The binder covers one patch of an Lrp/AsnC family transcriptional regulator from unclassified Candidatus Bathyarchaeota: the side of a helix, a short loop and the strand that follows.

Target, possibly a single domain: MKVSVYILIQTKIGEAWNVAKKVIEMKGVKMAHAVTGIYDVIAYAELDTLEEIKNLITELHTLKGVEKTHTAVSF

Starting nanobody: QVQLQESGGGLVQAGGSLTLSCAVSGLTFSDYIMGWFRQAPGKEREFVAAITWSGKRTYYTDSVKGRFTISRDNAKNTVFLQMNSLKPEDTAVYYCAAADAALFYADFSEEQFDYWGQGTQVTVSS

Structure prediction before any mutation:
Amino acid sequence: MKVSVYILIQTKIGEAWNVAKKVIEMKGVKMAHAVTGIYDVIAYAELDTLEEIKNLITELHTLKGVEKTHTAVSF
Amino acid sequence: QVQLQESGGGLVQAGGSLTLSCAVSGLTFSDYIMGWFRQAPGKEREFVAAITWSGKRTYYTDSVKGRFTISRDNAKNTVFLQMNSLKPEDTAVYYCAAADAALFYADFSEEQFDYWGQGTQVTVSS
């Protein structure tokens, strides 16, 4: 059973589009949009395990231009 | 100004192979996810395959998995569809299409693809 997660990403100025491009290529990611507002990228992913979600979050923080992430696991 | 031009279509026997190409100009190719769609006579246009901007991830509709391979050459601004083990059911006009890689959702709806080619006919005879 897949676990659904939404990830809200704050980026450095000017990095939202590049971050979204990289995030859409990460395992399990189904959506990554550069957006306006408090956050700069919103991503949605479906993964098999909580461990895979932790790995995704860890990988996100290695990306150039990512400053903060907030994760919401869907019910 | 943006142009997507398909080539490589034609008539082929069932079981045969074709390679489609799509040359892209007027955009920054490495910013786009590329896709192939097809439309058979009397049917709605359907998703066939897509490839992310770097080529790292590929997607296929179930009916072509294992038979078709999408690839891209970012140095040549070209996306390809290698079609093997062709069946009469693969007969269609094949369209290449481009979607912004930073605004993509992996349901492959046509609405996400901003630019479309004119299509190339593939006909598979039995």
């Amino acid at each position: 059973m897949k676990v659904s997660v939404y990830i809200l990403i704050q980026t450095k100025i000017g990095e939202a589009w590049n971050v979204a491009k990289k995030v859409i290529e990460m395992k399990g990611v189904k959506m990554a949009h550069a957006v306006t507002g408090i956050y700069d990228v919103i991503a949605y992913a479906e993964l098999d395990t909580l461990e895979e979600i932790k790995n995704l979050i860890t990988e996100l923080h290695t990306l150039k231009g990512v400053e903060k992430t907030h994760t919401a696991v869907s019910f | 100004q943006v142009q997507l031009q398909e080539s490589g279509g034609g008539l082929v026997q069932a079981g045969g192979s074709l390679t489609l190409s799509c040359a892209v100009s007027g955009l920054t190719f490495s910013d786009y996810i590329m896709g192939w769609f097809r439309q058979a006579p009397g049917k709605e246009r359907e998703f066939v395959a897509a490839i992310t901007w770097s080529g790292k991830r590929t997607y296929y509709t179930d009916s072509v998995k294992g038979r078709f391979t999408i690839s891209r050459d970012n140095a040549k601004n070209t996306v390809f569809l290698q079609m093997n083990s062709l069946k009469p059911e693969d007969t269609a006009v094949y369209y290449c299409a481009a979607a912004d890689a930073a605004l993509f959702y992996a349901d492959f709806s046509e609405e996400q693809f901003d630019y479309w080619g004119q299509g190339t006919q593939v006909t598979v005879s039995s």

On the target, the helix presents Trp17, Lys21, Ile24 and Glu25, and the strand runs from Lys30 to Ala34. Both chains are numbered sequentially, without an antibody numbering scheme. All structures and binding outcomes here are computed predictions, not measurements. Every mutation is in the nanobody, and each mutant is compared with the baseline, the best design up to that point.

## Position 103

Q: How does Leu103→Tyr in CDR3 affect binding?

A: Predicted affinity is lower, and the mutation is dropped. Leu103 rests against target Trp17 and hydrogen-bonds through its backbone to target His33. The mutant has no reliable pose, so it is unclear how the larger, more polar tyrosine disturbs this arrangement.

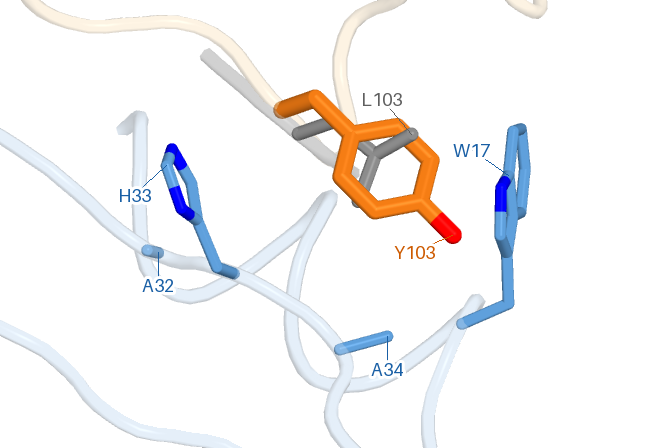
Leu103→Tyr near Trp17 and His33, with the old side chain gray, the new one orange and target residues blue. Only one of the repeated predictions is pictured each time, with dashes for its possible hydrogen bonds; the text goes by what most predictions agree on, which may be fewer bonds.

## Positions 53 and 57

Q: What comes of Trp53→His + Arg57→Tyr in CDR2?

A: The pair is predicted to destabilize the complex greatly, and the baseline stays. Trp53 lies across target Lys21 and Glu25 and bonds to the Lys21 backbone. Arg57 bonds to the backbone of target Ile24, Met26 and Val29. Histidine offers less surface and tyrosine fewer hydrogen-bond donors, but with no dependable pose, either could be responsible.

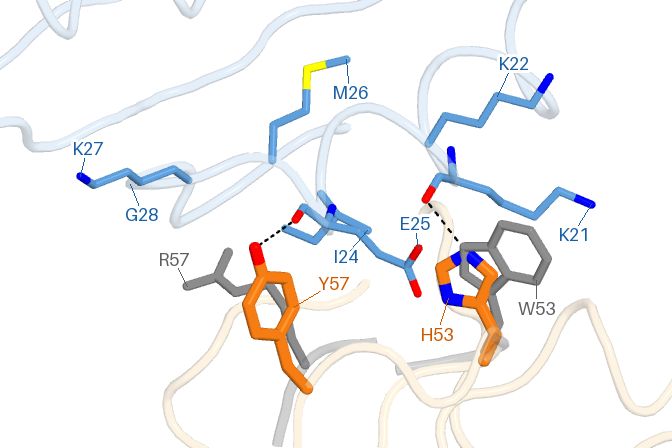
Trp53→His + Arg57→Tyr near target Lys21, Ile24, Glu25 and Met26.

## Position 59

Q: How does Tyr59→Ser in CDR2 fare?

A: It is expected to be a much weaker binder, with no trustworthy pose, and is discarded. Tyr59 only grazes target Ile24, too little contact to explain the loss. Its ring may instead support the nanobody's own loops.

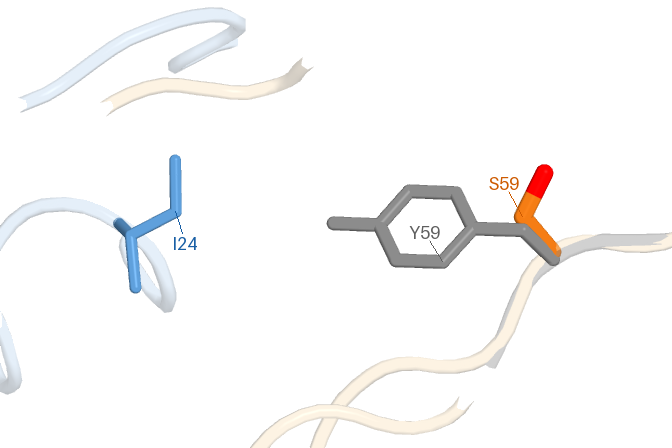
Tyr59→Ser beside target Ile24, overlaid on the baseline pose.

## Position 105

Q: What does Tyr105→Glu in CDR3 do?

A: It is predicted to boost binding and becomes the baseline. Tyrosine touches target Lys30 and Met31, while glutamate keeps only Met31. A negative charge may suit the neighborhood of Lys30, although no salt bridge appears in the model.

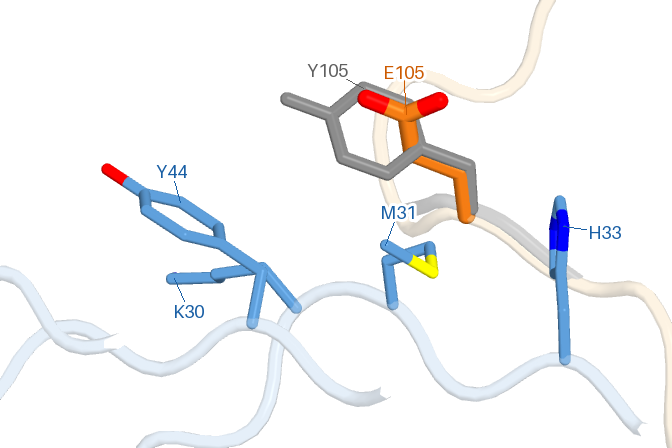
Tyr105→Glu near target Lys30, Met31 and His33.

## Positions 59 and 106

Q: What is the effect of Tyr59→Glu + Ala106→Gly?

A: Predicted affinity is far lower, so neither is kept. Ala106 in CDR3 sits against target Lys30, and their backbones are hydrogen-bonded. Glycine may loosen this pairing, while glutamate removes the ring bordering target Ile24. The pose is unresolved, and the two effects cannot be separated.

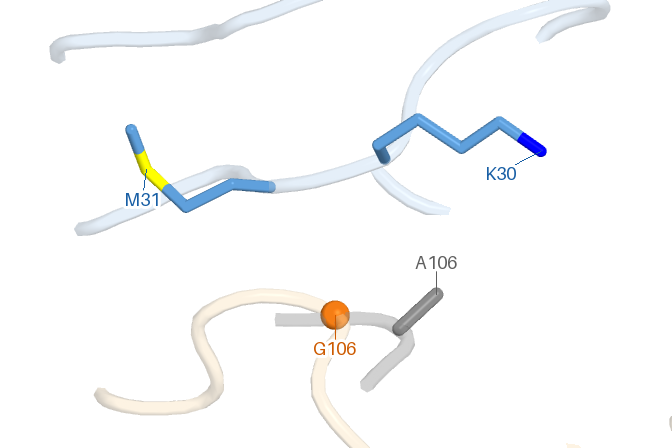
Ala106→Gly near target Lys30 and Met31, overlaid on the baseline pose.

## Positions 104 and 106

Q: How does Phe104→Tyr + Ala106→Glu in CDR3 compare?

A: This mutant is predicted to diminish binding sharply and is set aside without a credible pose. Phe104 meets target Ile24 and pairs its backbone with target Ala32, while Ala106 pairs with Lys30. Adding a hydroxyl and a charge near the nonpolar Ile24 may be costly, though neither is tested alone.

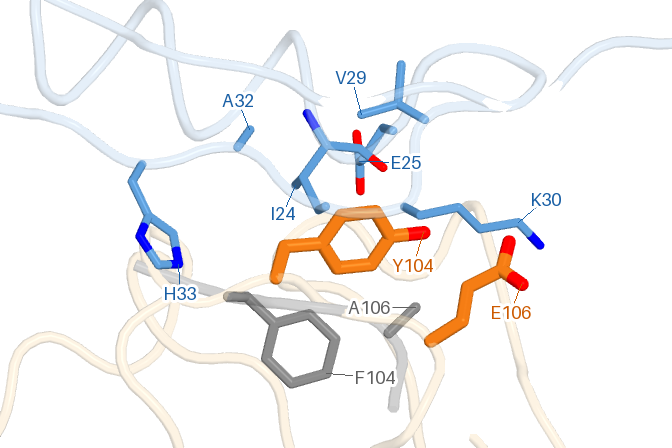
Phe104→Tyr + Ala106→Glu near target Ile24, Lys30 and Ala32, overlaid on the baseline pose.

## Positions 56 and 104

Q: What happens with Lys56→Arg + Phe104→Ile?

A: A much weaker binder is expected, and the baseline holds. Lys56 in CDR2 leans on target Glu25, and arginine preserves its charge. Isoleucine is still hydrophobic but may not fill the space phenylalanine occupies against target Ile24. Without a reliable pose, the cause remains open.

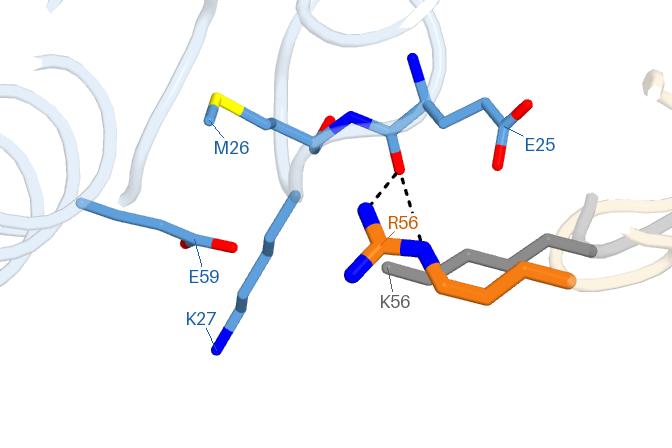
Lys56→Arg near target Glu25, Met26 and Lys27.

## Positions 53 and 102

Q: What follows from Trp53→Asn + Ala102→Val?

A: The complex is predicted to be far less stable, with no convincing pose, and both are dropped. Asparagine gives up the broad ring covering target Lys21 and Glu25. Ala102 in CDR3 nestles against target Trp17 and pairs with the Ala34 backbone, where branched valine might be crowded. Either change could account for the result.

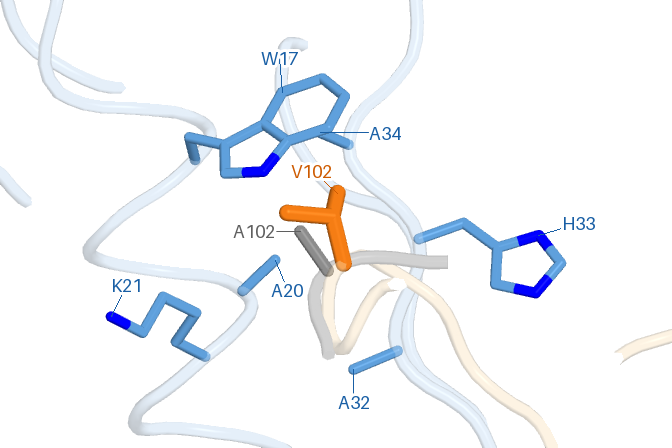
Ala102→Val near target Trp17, Ala20 and Ala34, overlaid on the baseline pose.

## Position 103 with Glu105

Q: What does Leu103→Tyr do now that the baseline carries Glu105?

A: Predicted affinity is about the same, so leucine stays. Its backbone hydrogen bond to target His33 gives way to tyrosine packing on that residue. Nanobody Ile33 and Trp53 also reach target Ile24, and nanobody Ala101 reaches Lys21. These extra contacts bring no net gain, but the earlier penalty is gone, suggesting that tolerance here depends on the rest of the loop.

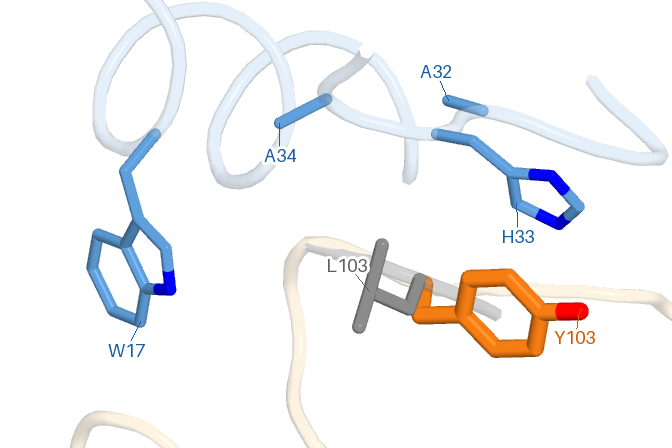
Leu103→Tyr near target Trp17, Ala32 and His33.

## Positions 54 and 104

Q: How does Ser54→Asp + Phe104→Tyr turn out?

A: It is predicted to destabilize the complex severely and is not kept. Ser54 in CDR2 bonds to target Glu25 through both backbone and side chain, so aspartate could set like charges together. Tyrosine again adds a hydroxyl near target Ile24. No firm pose emerges to distinguish these explanations.

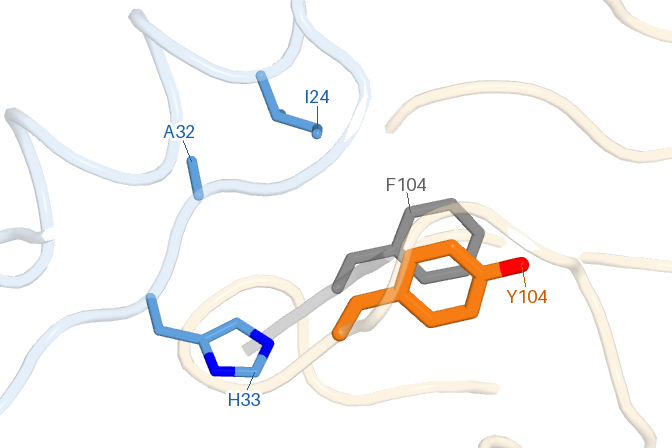
Phe104→Tyr near target Ile24, Ala32 and His33, overlaid on the baseline pose.

## Asparagine at 57

Q: What does Arg57→Asn in CDR2 do?

A: Predicted affinity falls steeply, and arginine stays. In this baseline it lies against target Glu25 and bonds to the backbone of Ile24, Met26 and Val29. The shorter asparagine probably cannot span that network, on which this design may rely. The mutant's pose is uncertain.

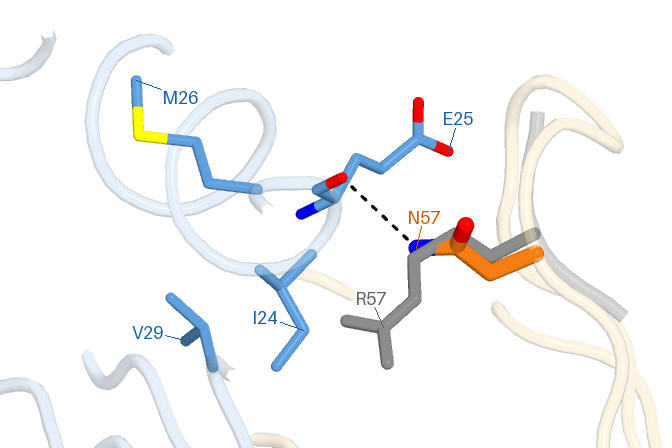
Arg57→Asn near target Ile24, Glu25, Met26 and Val29.

## Leucine at 57

Q: And what about Arg57→Leu?

A: This is expected to be a far weaker binder, again lacking a reliable pose, and is discarded. Leucine's side chain cannot hydrogen-bond at all, so it presumably leaves the target's backbone carbonyls at the helix end without a partner.

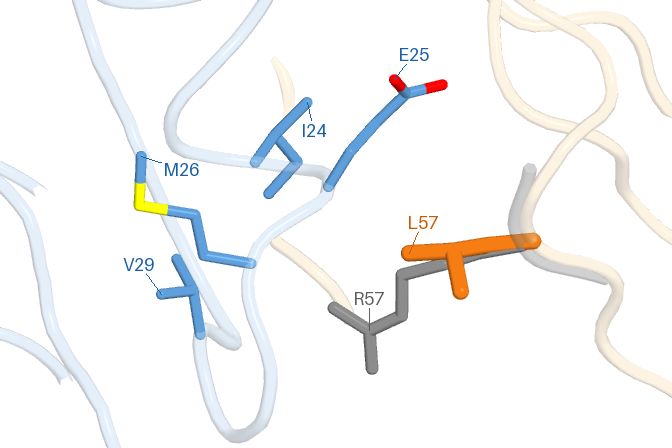
Arg57→Leu near target Ile24, Glu25, Met26 and Val29, overlaid on the baseline pose.

## Positions 56 and 104 again

Q: How does Lys56→Tyr + Phe104→Gln compare?

A: The pair is predicted to diminish binding greatly, leaving the baseline unchanged. Tyrosine removes a positive charge beside target Glu25, and glutamine replaces the ring against target Ile24 with a polar amide. Both are plausible costs, but there is no dependable pose to examine.

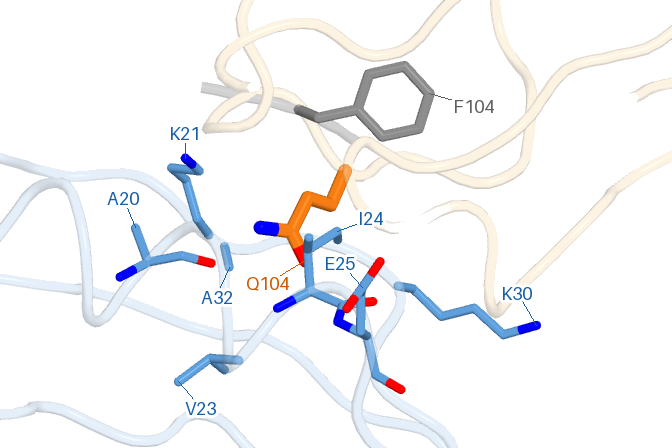
Phe104→Gln near target Ala20, Ile24 and Ala32, overlaid on the baseline pose.

## Position 54

Q: What is the effect of Ser54→Pro in CDR2?

A: Predicted affinity is much lower, and serine is retained. Proline has neither a hydroxyl nor a backbone NH, so it cannot donate serine's hydrogen bonds to target Glu25. It may also distort the turn, though the pose is too uncertain to show this.

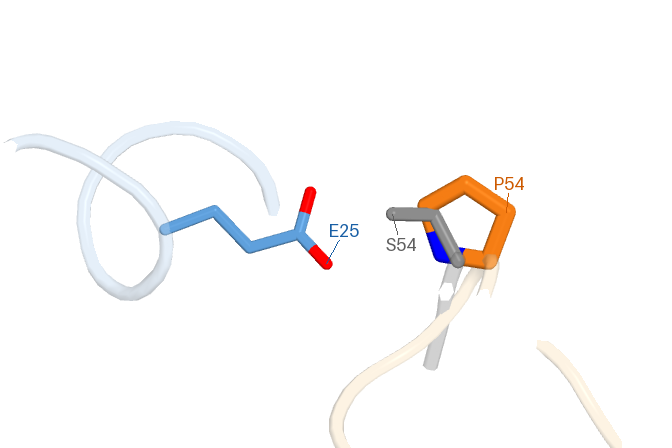
Ser54→Pro beside target Glu25, overlaid on the baseline pose.

## Positions 55 and 59

Q: What comes of Gly55→Glu + Tyr59→Leu in CDR2?

A: A large loss of binding is predicted, with no settled pose, and both are dropped. Gly55 only brushes target Glu25, as Tyr59 does Ile24, so direct contacts explain little. Glutamate may strain the turn or repel Glu25, and leucine may lack the support the ring provides.

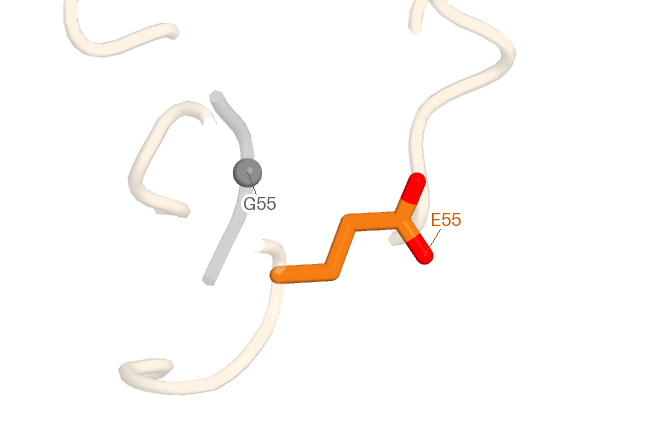
Gly55→Glu, with no target residue close enough to be drawn.

## Positions 100 and 106

Q: How does Asp100→Leu + Ala106→Leu in CDR3 fare?

A: It is expected to be a stronger binder and becomes the baseline. Leu100 gives up aspartate's hydrogen bond to target Trp17 but still lies against it. Leu106 keeps its packing and backbone pairing with target Lys30 and also reaches Ile24, which nanobody Phe104 no longer touches. Nanobody Arg57 trades its bond to the Met26 backbone for one to the Glu25 backbone. Better coverage of nonpolar surface is a plausible reason, but neither leucine can be credited alone.

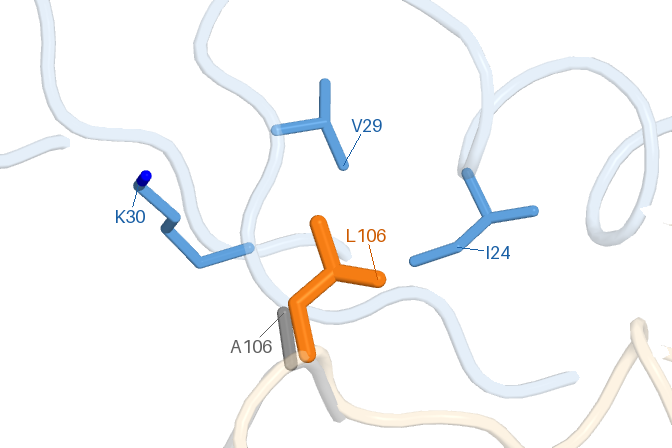
Ala106→Leu near target Ile24, Val29 and Lys30.

## Positions 54 and 103

Q: What happens with Ser54→Thr + Leu103→Glu?

A: Predicted affinity drops heavily, so neither is carried forward. Threonine keeps the hydroxyl that bonds to target Glu25 but adds a methyl group in the turn. Glutamate puts a charge where leucine now contacts target Trp17 and His33. Burying that charge may be costly, but the unresolved pose leaves both mutations suspect.

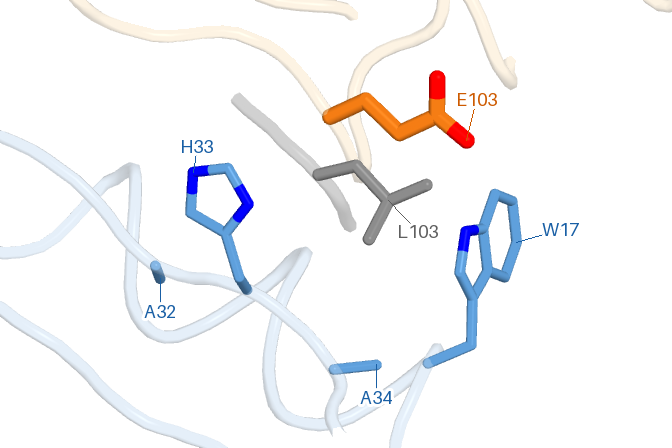
Leu103→Glu near target Trp17, Ala32 and His33.

## Isoleucine at 105

Q: What does Glu105→Ile in CDR3 do?

A: It is predicted to destabilize the complex substantially, and glutamate stays. Isoleucine keeps the contact with target Met31 and adds His33, while nanobody Arg57 shifts its bond from the Glu25 backbone back to Met26. These contacts do not explain the loss. With glutamate favored over both tyrosine and isoleucine, charge or polarity seems to matter more here than packing.

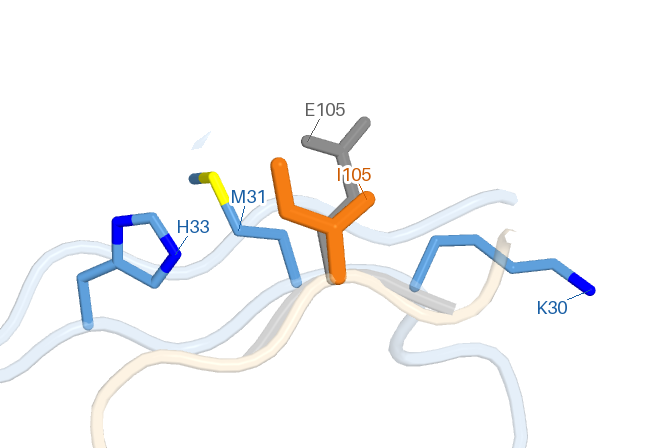
Glu105→Ile near target Lys30, Met31 and His33.

## Position 57 with Leu100 and Leu106

Q: What does Arg57→Asn do in the present baseline?

A: Predicted affinity is higher, and the mutation is kept. Here arginine's contacts are confined to target Glu25, through packing and a hydrogen bond to the target backbone, and asparagine reproduces both. The earlier steep loss came when arginine held a wider network. With that gone, a shorter side chain may do the same job while giving up less flexibility.

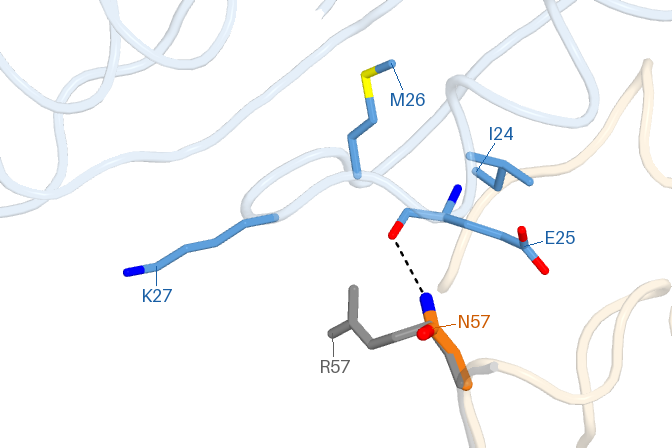
Arg57→Asn near target Ile24, Glu25 and Met26.

## The resulting design

The best design overall carries Arg57→Asn + Asp100→Leu + Tyr105→Glu + Ala106→Leu. It is expected to be a much stronger binder than the starting nanobody, with moderate confidence in the modelled interface.

Its sequence: QVQLQESGGGLVQAGGSLTLSCAVSGLTFSDYIMGWFRQAPGKEREFVAAITWSGKNTYYTDSVKGRFTISRDNAKNTVFLQMNSLKPEDTAVYYCAAALAALFELDFSEEQFDYWGQGTQVTVSS

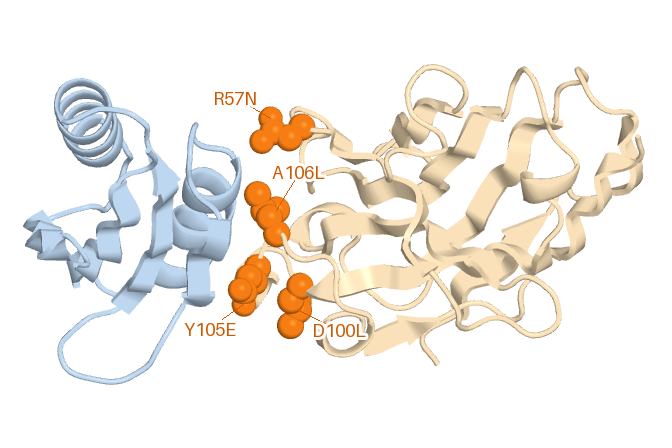
The whole complex, with the target pale blue, the nanobody pale orange and side chains that differ from the start as orange spheres.

## What the target asks for

Along the target's strand, the predictions favor CDR3 backbone pairing: nanobody Ala102, Phe104 and Leu106 with target Ala34, Ala32 and Lys30. They favor nonpolar side chains over target Trp17 (Leu100, Ala102 and Leu103) and Ile24 (Leu106). Nanobody position 105 does best with glutamate, even though it touches the hydrophobic Met31.

On the helix, target Lys21 takes a salt bridge from nanobody Asp31, a backbone hydrogen bond from Ser30 and the ring of Trp53. Target Glu25 takes hydrogen bonds from the small hydroxyl side chains of nanobody Thr52 and Ser54, with Lys56 alongside. Position 57 appears to need a hydrogen-bond donor suited to its context: arginine before the two leucines are introduced, asparagine afterward.

The predictions argue against proline at nanobody position 54, isoleucine at 105 and serine at 59, despite how little Tyr59 touches the target. Every mutant replacing Trp53 or Phe104 also has much lower predicted affinity, as do those placing an acid at 54, 55, 59, 103 or 106, although each carries a second mutation that may share the blame.